# Fitting a nanobody to an acidic strand

An exposed strand poses a chemical problem: its backbone groups and charged side chains are already well served by water, and a binder must repay whatever hydration it removes. The site here combines an acidic strand, a glutamate-rich loop and a partly nonpolar helix face. It belongs to a Regulator of ribonuclease activity B domain-containing protein from Paracoccaceae.

Target sequence: MFGLFKKKTRANKNDAVRKALAGYGDDGTRPRHVIHFAYAKKGGQDAAAAEEIIRRYLAPDVLEPAEVGDGIRFEQNREVASAEFDAMTDGLERDLAEIGWEYDGWECAVETGEEE

Starting nanobody: QVQLVESGGGLVQAGGSLRLSCAASGFNASSKIMGWYRQAPGKQRELVAAITGDNSTDYADFVKGRFTISRGNAKNTVYLQMNSLSVEDTAVYYCATPFVSSRDGLPYLYWGQGTQVTVSS

Predicted structure:
Amino acid sequence: MFGLFKKKTRANKNDAVRKALAGYGDDGTRPRHVIHFAYAKKGGQDAAAAEEIIRRYLAPDVLEPAEVGDGIRFEQNREVASAEFDAMTDGLERDLAEIGWEYDGWECAVETGEEE
Amino acid sequence: QVQLVESGGGLVQAGGSLRLSCAASGFNASSKIMGWYRQAPGKQRELVAAITGDNSTDYADFVKGRFTISRGNAKNTVYLQMNSLSVEDTAVYYCATPFVSSRDGLPYLYWGQGTQVTVSS
Repeated sequence: MFGLFKKKTRANKNDAVRKALAGYGDDGTRPRHVIHFAYAKKGGQDAAAAEEIIRRYLAPDVLEPAEVGDGIRFEQNREVASAEFDAMTDGLERDLAEIGWEYDGWECAVETGEEE
Repeated sequence: QVQLVESGGGLVQAGGSLRLSCAASGFNASSKIMGWYRQAPGKQRELVAAITGDNSTDYADFVKGRFTISRGNAKNTVYLQMNSLSVEDTAVYYCATPFVSSRDGLPYLYWGQGTQVTVSS
């Protein structure tokens, strides 16, 4: 198989974030504010259906419409360097896709000290 | 909702001092890398000073010795003490913190709105 490049899977995308955090000295194990995004595709079910799926995987501190598009911004406080975190994001991506939504990923600030 | 709000700017005579504040809300700034940046008219934003969650500090060569970055314990605030100011320090000063997104795996800076510092001769 010539000319193929490695596609980024959900796990590879999560690893890319952890690698970037590690460049700042953050191994992802400290709890931090995590911001997630999901967006409806054409023909996707409504936001209430997407919220039901999201609540199967986490109890968001914040869940609100995204600023652009037909989407949801949802937030939690946790670490990002675990098999459980990866299983959660895999489940979100899979289950949201079944109702015509795209899990667009997550972001966080860099943690280099203990929270007070 | 993450928010950074700068204050403490103003007009000051050359040789004078100012203390800038960055008030953070929606996250705990004490554990984060926080930075001060500035942008003079017609120039790009440039790093002035940074402080890590474990309170290590770093300064740009041009401001080392005159400015001090510090934290306000229990206030979720970062300060920039600026002494011996000159006309070349005139700029909008911004507070910022790095984020990383899984959408592209790239770091980006989350910015405050800025506070103007004007140094007159």

All structures, and all judgments of whether a mutation helps, hurts or changes nothing, are computed rather than measured. Numbering runs sequentially along each chain and follows no antibody scheme. Each variant is made from, and compared with, the incumbent, the best design so far. Mutations are always in the binder.

## S31Y and K32Y

In CDR1, S31 hydrogen-bonds to target E111 and the backbone of T112 and G113, while K32 forms a salt bridge with E111. Given both tyrosines, the binder is predicted to bind better, and this variant becomes the incumbent.

Y31 packs against target R30 and hydrogen-bonds to E115, and Y32 reaches the backbone of target H33. Broader packing may repay the lost salt bridge, though neither mutation can be credited alone.

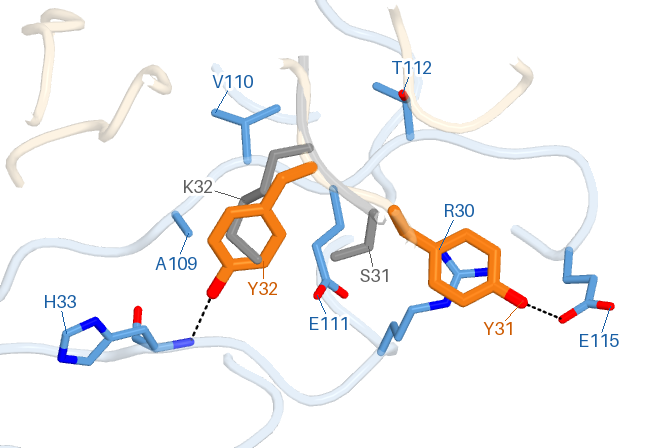
S31Y and K32Y, with old side chains gray, new ones orange, and target residues including R30, H33, E111 and E115 blue. Only one of the repeated predictions is pictured each time, with dashes for its possible hydrogen bonds; the text counts only contacts that most of the models share.

## S101Y

S101, in CDR3, rests against target E107. Here is the prediction for S101Y: it binds worse.

The tyrosine hydrogen-bonds to target D104 and touches W106, while binder R103 loses its salt bridge to E107. Accommodating the ring may cost more than its contacts return.

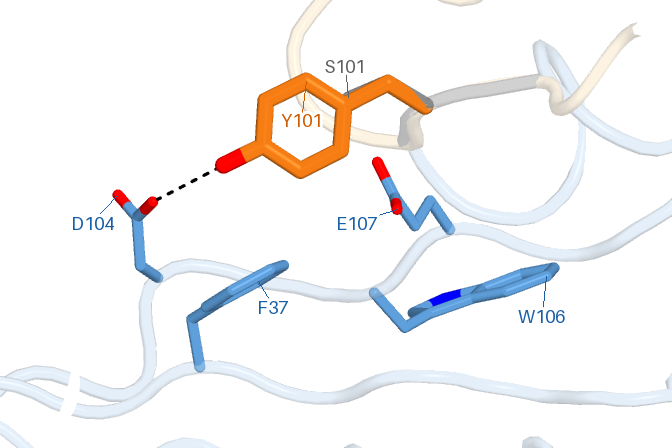
S101Y beside target D104, W106 and E107.

## Y108K

Y108, in CDR3, lies against target E107 and hydrogen-bonds to it. With lysine here, modelled engagement of the target wanes sharply.

K108 forms a salt bridge with E107 as binder R103 loses its own. Trading ion pairs apparently does not replace the tyrosine's fit.

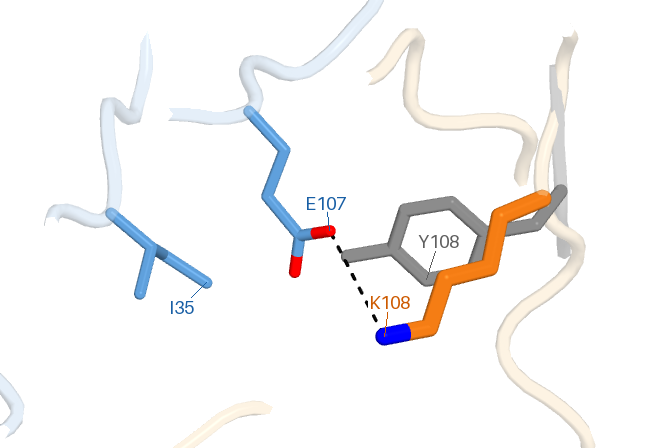
Y108K beside target I35 and E107.

## S102M

S102, in CDR3, bonds to the backbone of target W106 through both its own backbone and its hydroxyl. The computed verdict on S102M: much worsened.

No reliable bound arrangement emerges. Methionine lacks the hydroxyl and is probably too long to sit so near the strand.

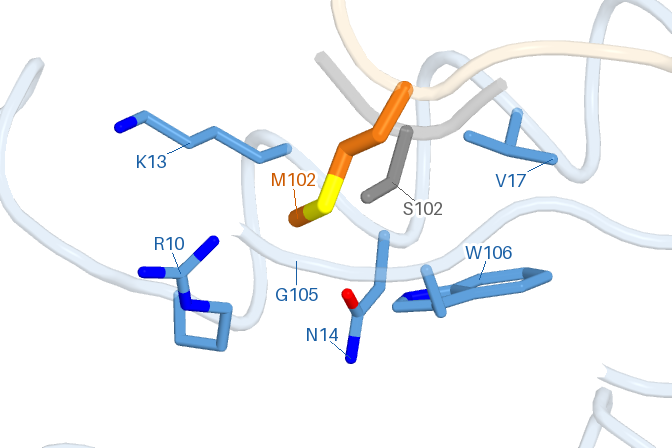
S102M near target K13, V17, G105 and W106.

## Y108Q

Glutamine replaces the CDR3 tyrosine that hydrogen-bonds to target E107. Note that Y108Q greatly weakens predicted affinity.

The complex cannot be placed with confidence. An amide can donate a hydrogen bond, but may lack the reach and packing surface of tyrosine.

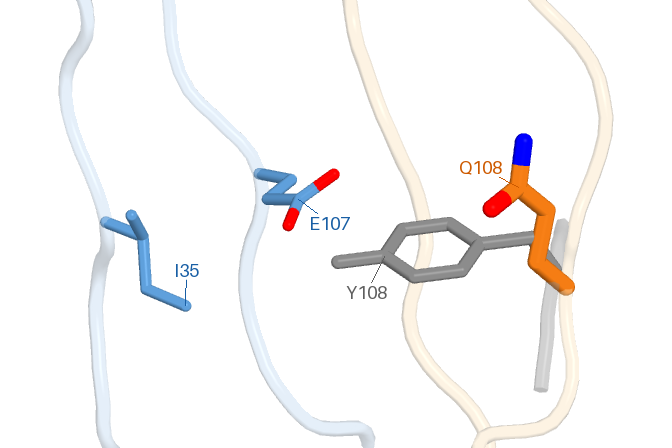
Y108Q with target I35 and E107.

## G53L

The backbone of G53, in CDR2, hydrogen-bonds to target T112. For G53L, the direction of predicted binding is steeply downward.

Leucine touches target T112 and G113, but that hydrogen bond disappears, as does binder Y31's backbone bond to T112. The added bulk probably displaces the target loop.

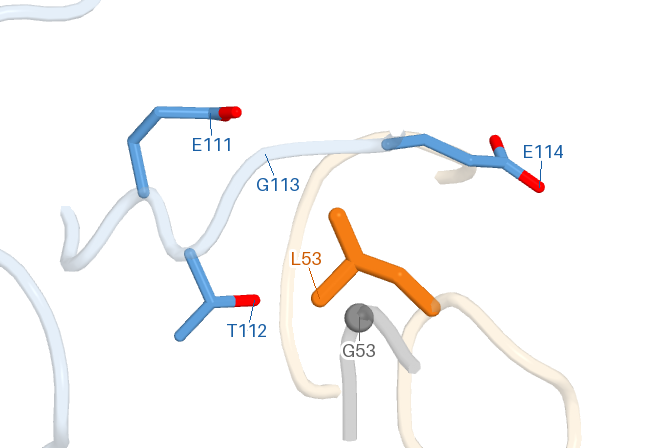
G53L beside target T112 and G113.

## I33L and F99G

I33, in CDR1, contacts target Y24 and T112, while F99, in CDR3, covers target H33, I35 and E107 through A109. Given both mutations, the binder is expected to bind far worse.

No dependable pose results. Removing the broad phenyl ring is a plausible cause, but its effect cannot be separated from that of I33L.

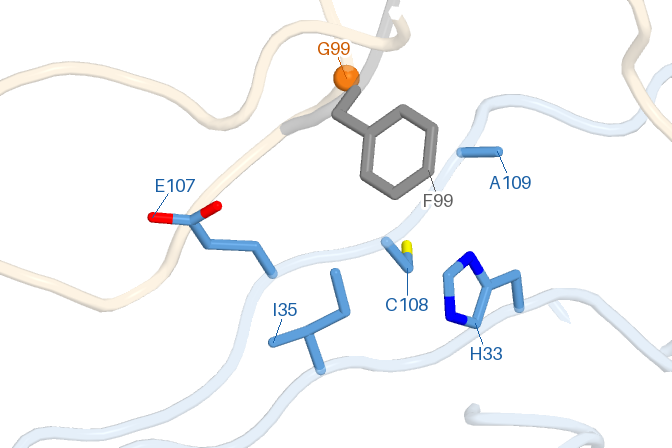
F99G with target H33, I35 and E107 through A109.

## Y31L and S101K

Y31 contacts target R30, E111, T112 and E115, and S101 touches target E107. Here is the prediction for the pair: it binds far worse.

L31 stays on the target loop but loses R30, and K101 touches E107 without forming a salt bridge. Either lost aromatic packing or crowding in CDR3 could be responsible.

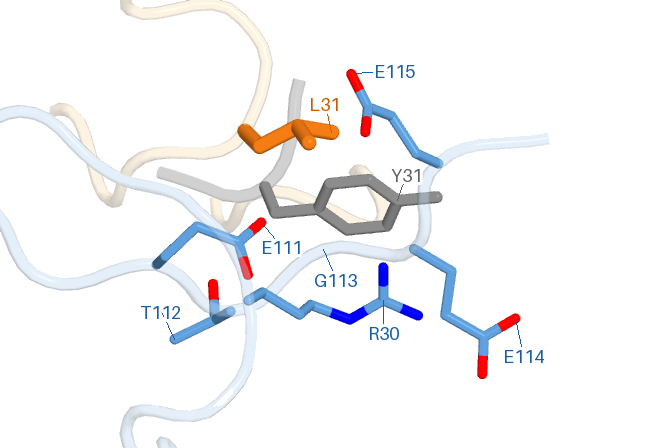
Y31L with target R30 and E111 through E115.

## Y31W

Tryptophan replaces the tyrosine that lies against target R30 and hydrogen-bonds to E115. Modelled engagement persists about unchanged, and the incumbent keeps Y31.

W31 gives up that hydrogen bond but retains R30 and spreads over target G113 through E115. Aromatic surface may matter more here than the hydroxyl.

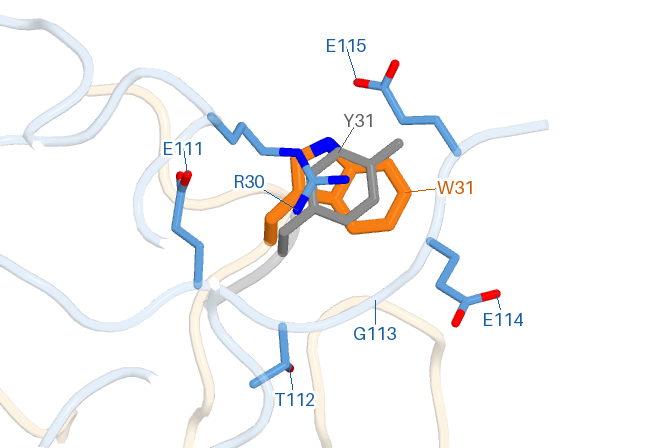
Y31W with target R30 and E111 through E115.

## Y32F

Y32 leans on target A109 and E111 and hydrogen-bonds to the backbone of H33. The computed verdict on removing its hydroxyl: worsened.

F32 only grazes target V110 and E111, suggesting that the hydroxyl helps seat the ring in this incumbent.

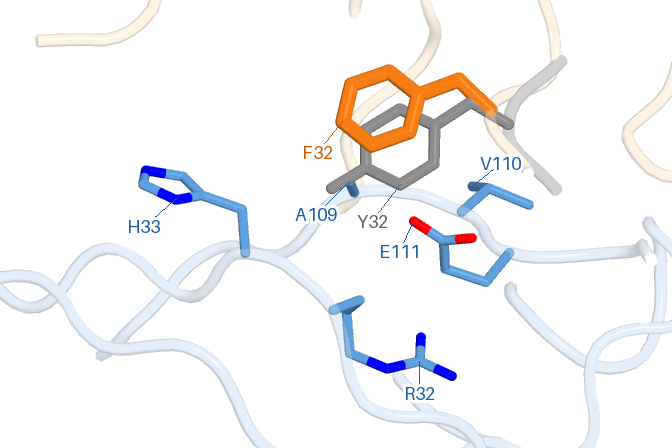
Y32F near target H33, A109, V110 and E111.

## P98S

P98, in CDR3, packs against target V110 and pairs with its backbone. Note that P98S sharply weakens predicted affinity.

The binding geometry becomes uncertain. A small polar side chain is probably a poor partner for the target's nonpolar valine.

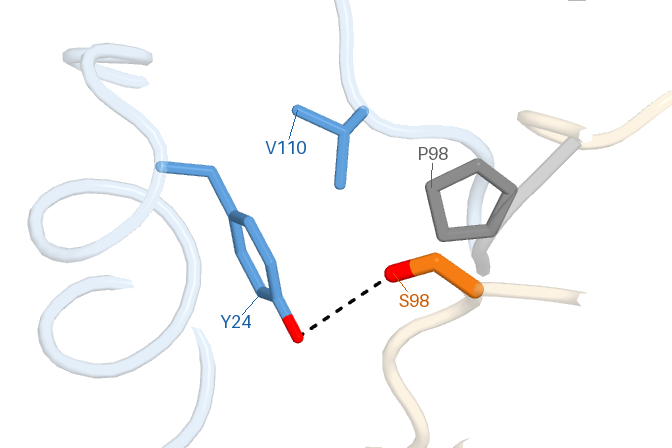
P98S beside target Y24 and V110.

## R103H

R103, in CDR3, forms salt bridges with target D104 and E107. For R103H, predicted binding moves in neither direction appreciably, so the incumbent stands.

Histidine merely brushes D104. The salt bridges seem to add little, perhaps because their attraction only just repays the cost of shedding water.

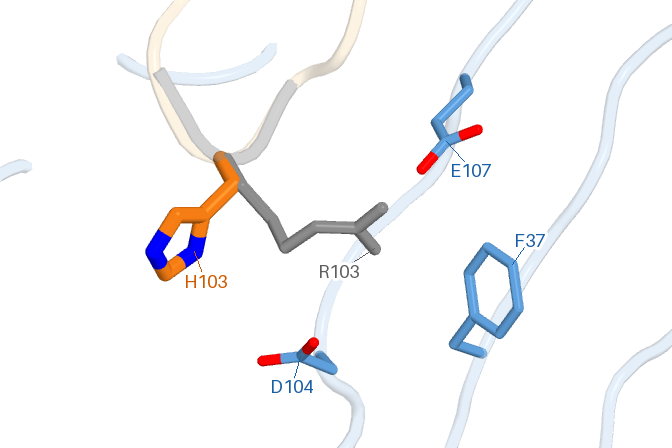
R103H with target F37, D104 and E107.

## I33F and Y108R

I33 touches target Y24 and T112, and Y108 hydrogen-bonds to target E107. Given both mutations, the binder is expected to bind about the same, and neither is kept.

F33 contacts target Y24 and V110 and bonds to the V110 backbone, while R108 scarcely meets E107. A gain at binder position 33 may offset a loss at 108, but neither is isolated.

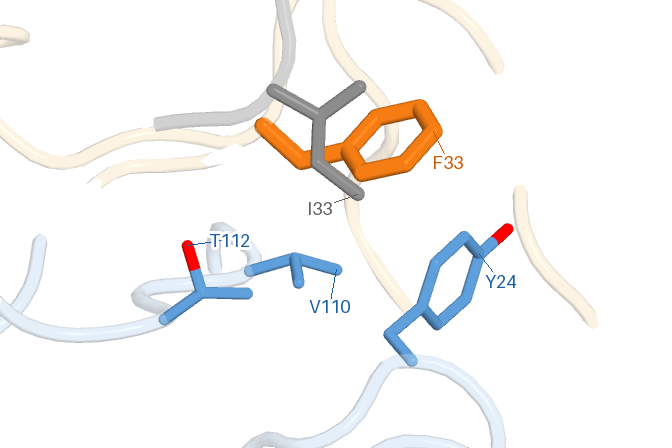
I33F with target Y24, V110 and T112.

## F27Q

F27, in CDR1, has no lasting contact with the target. Here is the prediction for F27Q: it binds better, and becomes the incumbent.

Q27 hydrogen-bonds to target N77, and binder N28 now bonds to target E111 and the P31 backbone. Binder V2, Y32 and F99 lose their contacts with target H33, so CDR1 may be settling into a different, more favorable polar network.

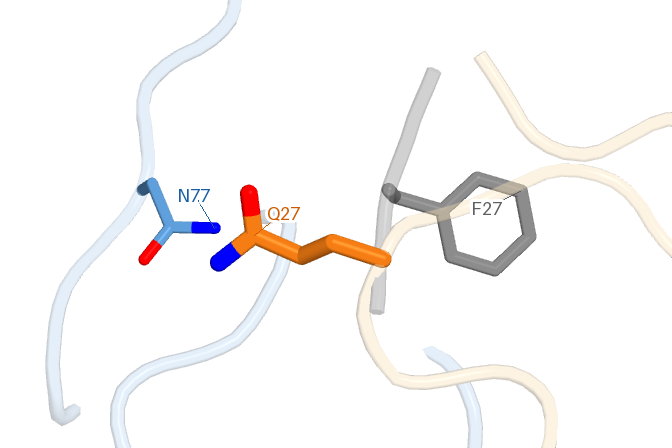
F27Q beside target N77.

## S102I

Isoleucine replaces the serine whose backbone and hydroxyl hold the backbone of target W106. Modelled engagement wanes sharply.

No trustworthy pose is found. As with methionine, the likely cause is added bulk together with the missing hydroxyl.

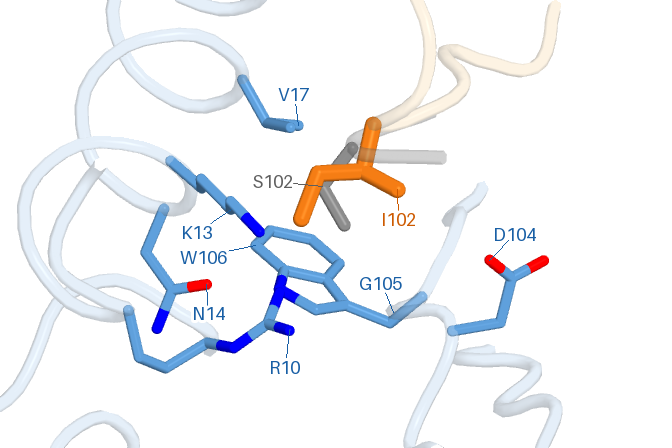
S102I near target K13, V17, G105 and W106.

## Y31N and Y32K

Y31 covers target R30 and E111 through G113, and Y32 touches target A109 and E111. The computed verdict on this pair: much worsened.

N31 keeps only its backbone pairing with T112, and K32 only its contact with A109. The hydrogen bonds from binder Q27 and N28 also vanish, suggesting that one or both rings support the rest of CDR1.

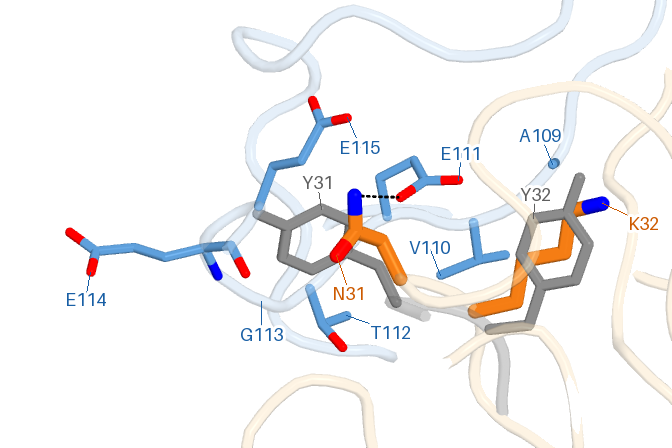
Y31N and Y32K along target A109 through E115.

## P98V

In this incumbent, P98 touches target Y24 and V110 and pairs with the V110 backbone. Note that P98V improves predicted affinity, making it the new incumbent.

V98 has the same partners, so the contacts do not explain the gain. Valine may suit an extended strand better while keeping the position nonpolar.

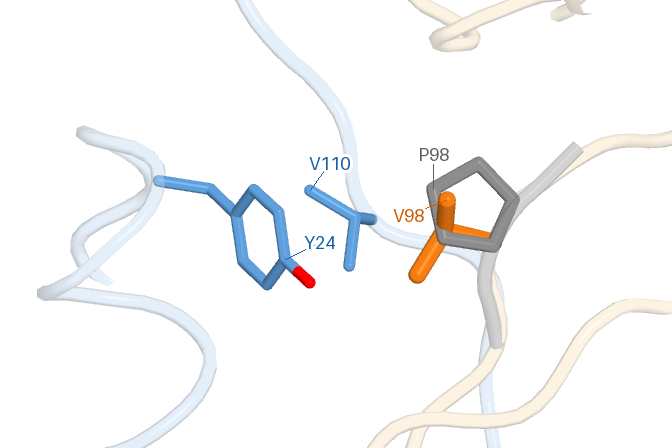
P98V beside target Y24 and V110.

## V98W and S102L

V98 sits against target Y24 and V110, and S102 bonds to the backbone of target W106. With both enlarged, the direction of predicted binding is steeply downward.

No convincing complex emerges. The other replacements of S102 suggest that leucine alone could account for this, leaving the effect of tryptophan unknown.

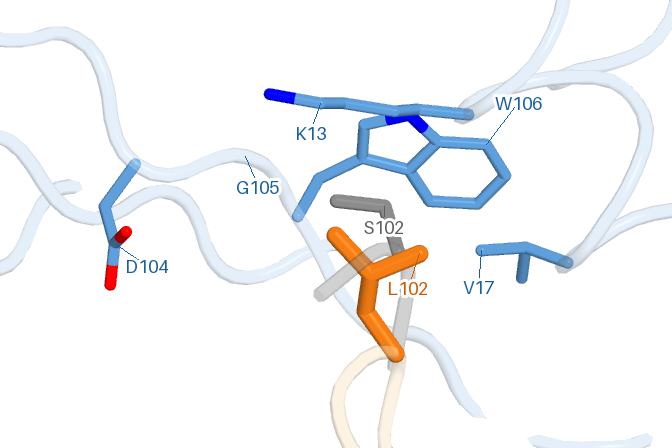
S102L near target K13, V17 and W106.

## What this target wants from a binder

The best design carries F27Q, S31Y, K32Y and P98V. It is predicted to bind far better than the start, and its interface is modelled with confidence.

Final sequence: QVQLVESGGGLVQAGGSLRLSCAASGQNASYYIMGWYRQAPGKQRELVAAITGDNSTDYADFVKGRFTISRGNAKNTVYLQMNSLSVEDTAVYYCATVFVSSRDGLPYLYWGQGTQVTVSS

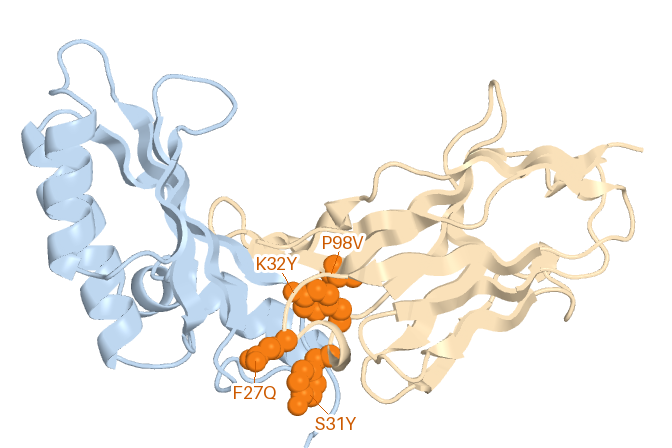
The final complex, with the target pale blue, the binder pale orange and the side chains that differ from the start as orange spheres.

The predictions favor a CDR3 whose backbone, at positions 98, 100 and 102, pairs with target V110, C108 and W106. Valine does best among the residues tried at binder position 98, and 102 appears to need the small size and hydroxyl of serine. Binder F99 covers the strand, binder V100 and I33 present nonpolar side chains to the helix, and binder Y108 hydrogen-bonds to target E107.

In the binder's other loops, the predictions favor polar glutamine at 27, a large aromatic at 31, tyrosine at 32 and glycine at 53. They disfavor bulk at 53, 101 and 102, serine at 98, and lysine or glutamine at 108. Although the site is acidic, no variant that adds positive charge improves predicted binding.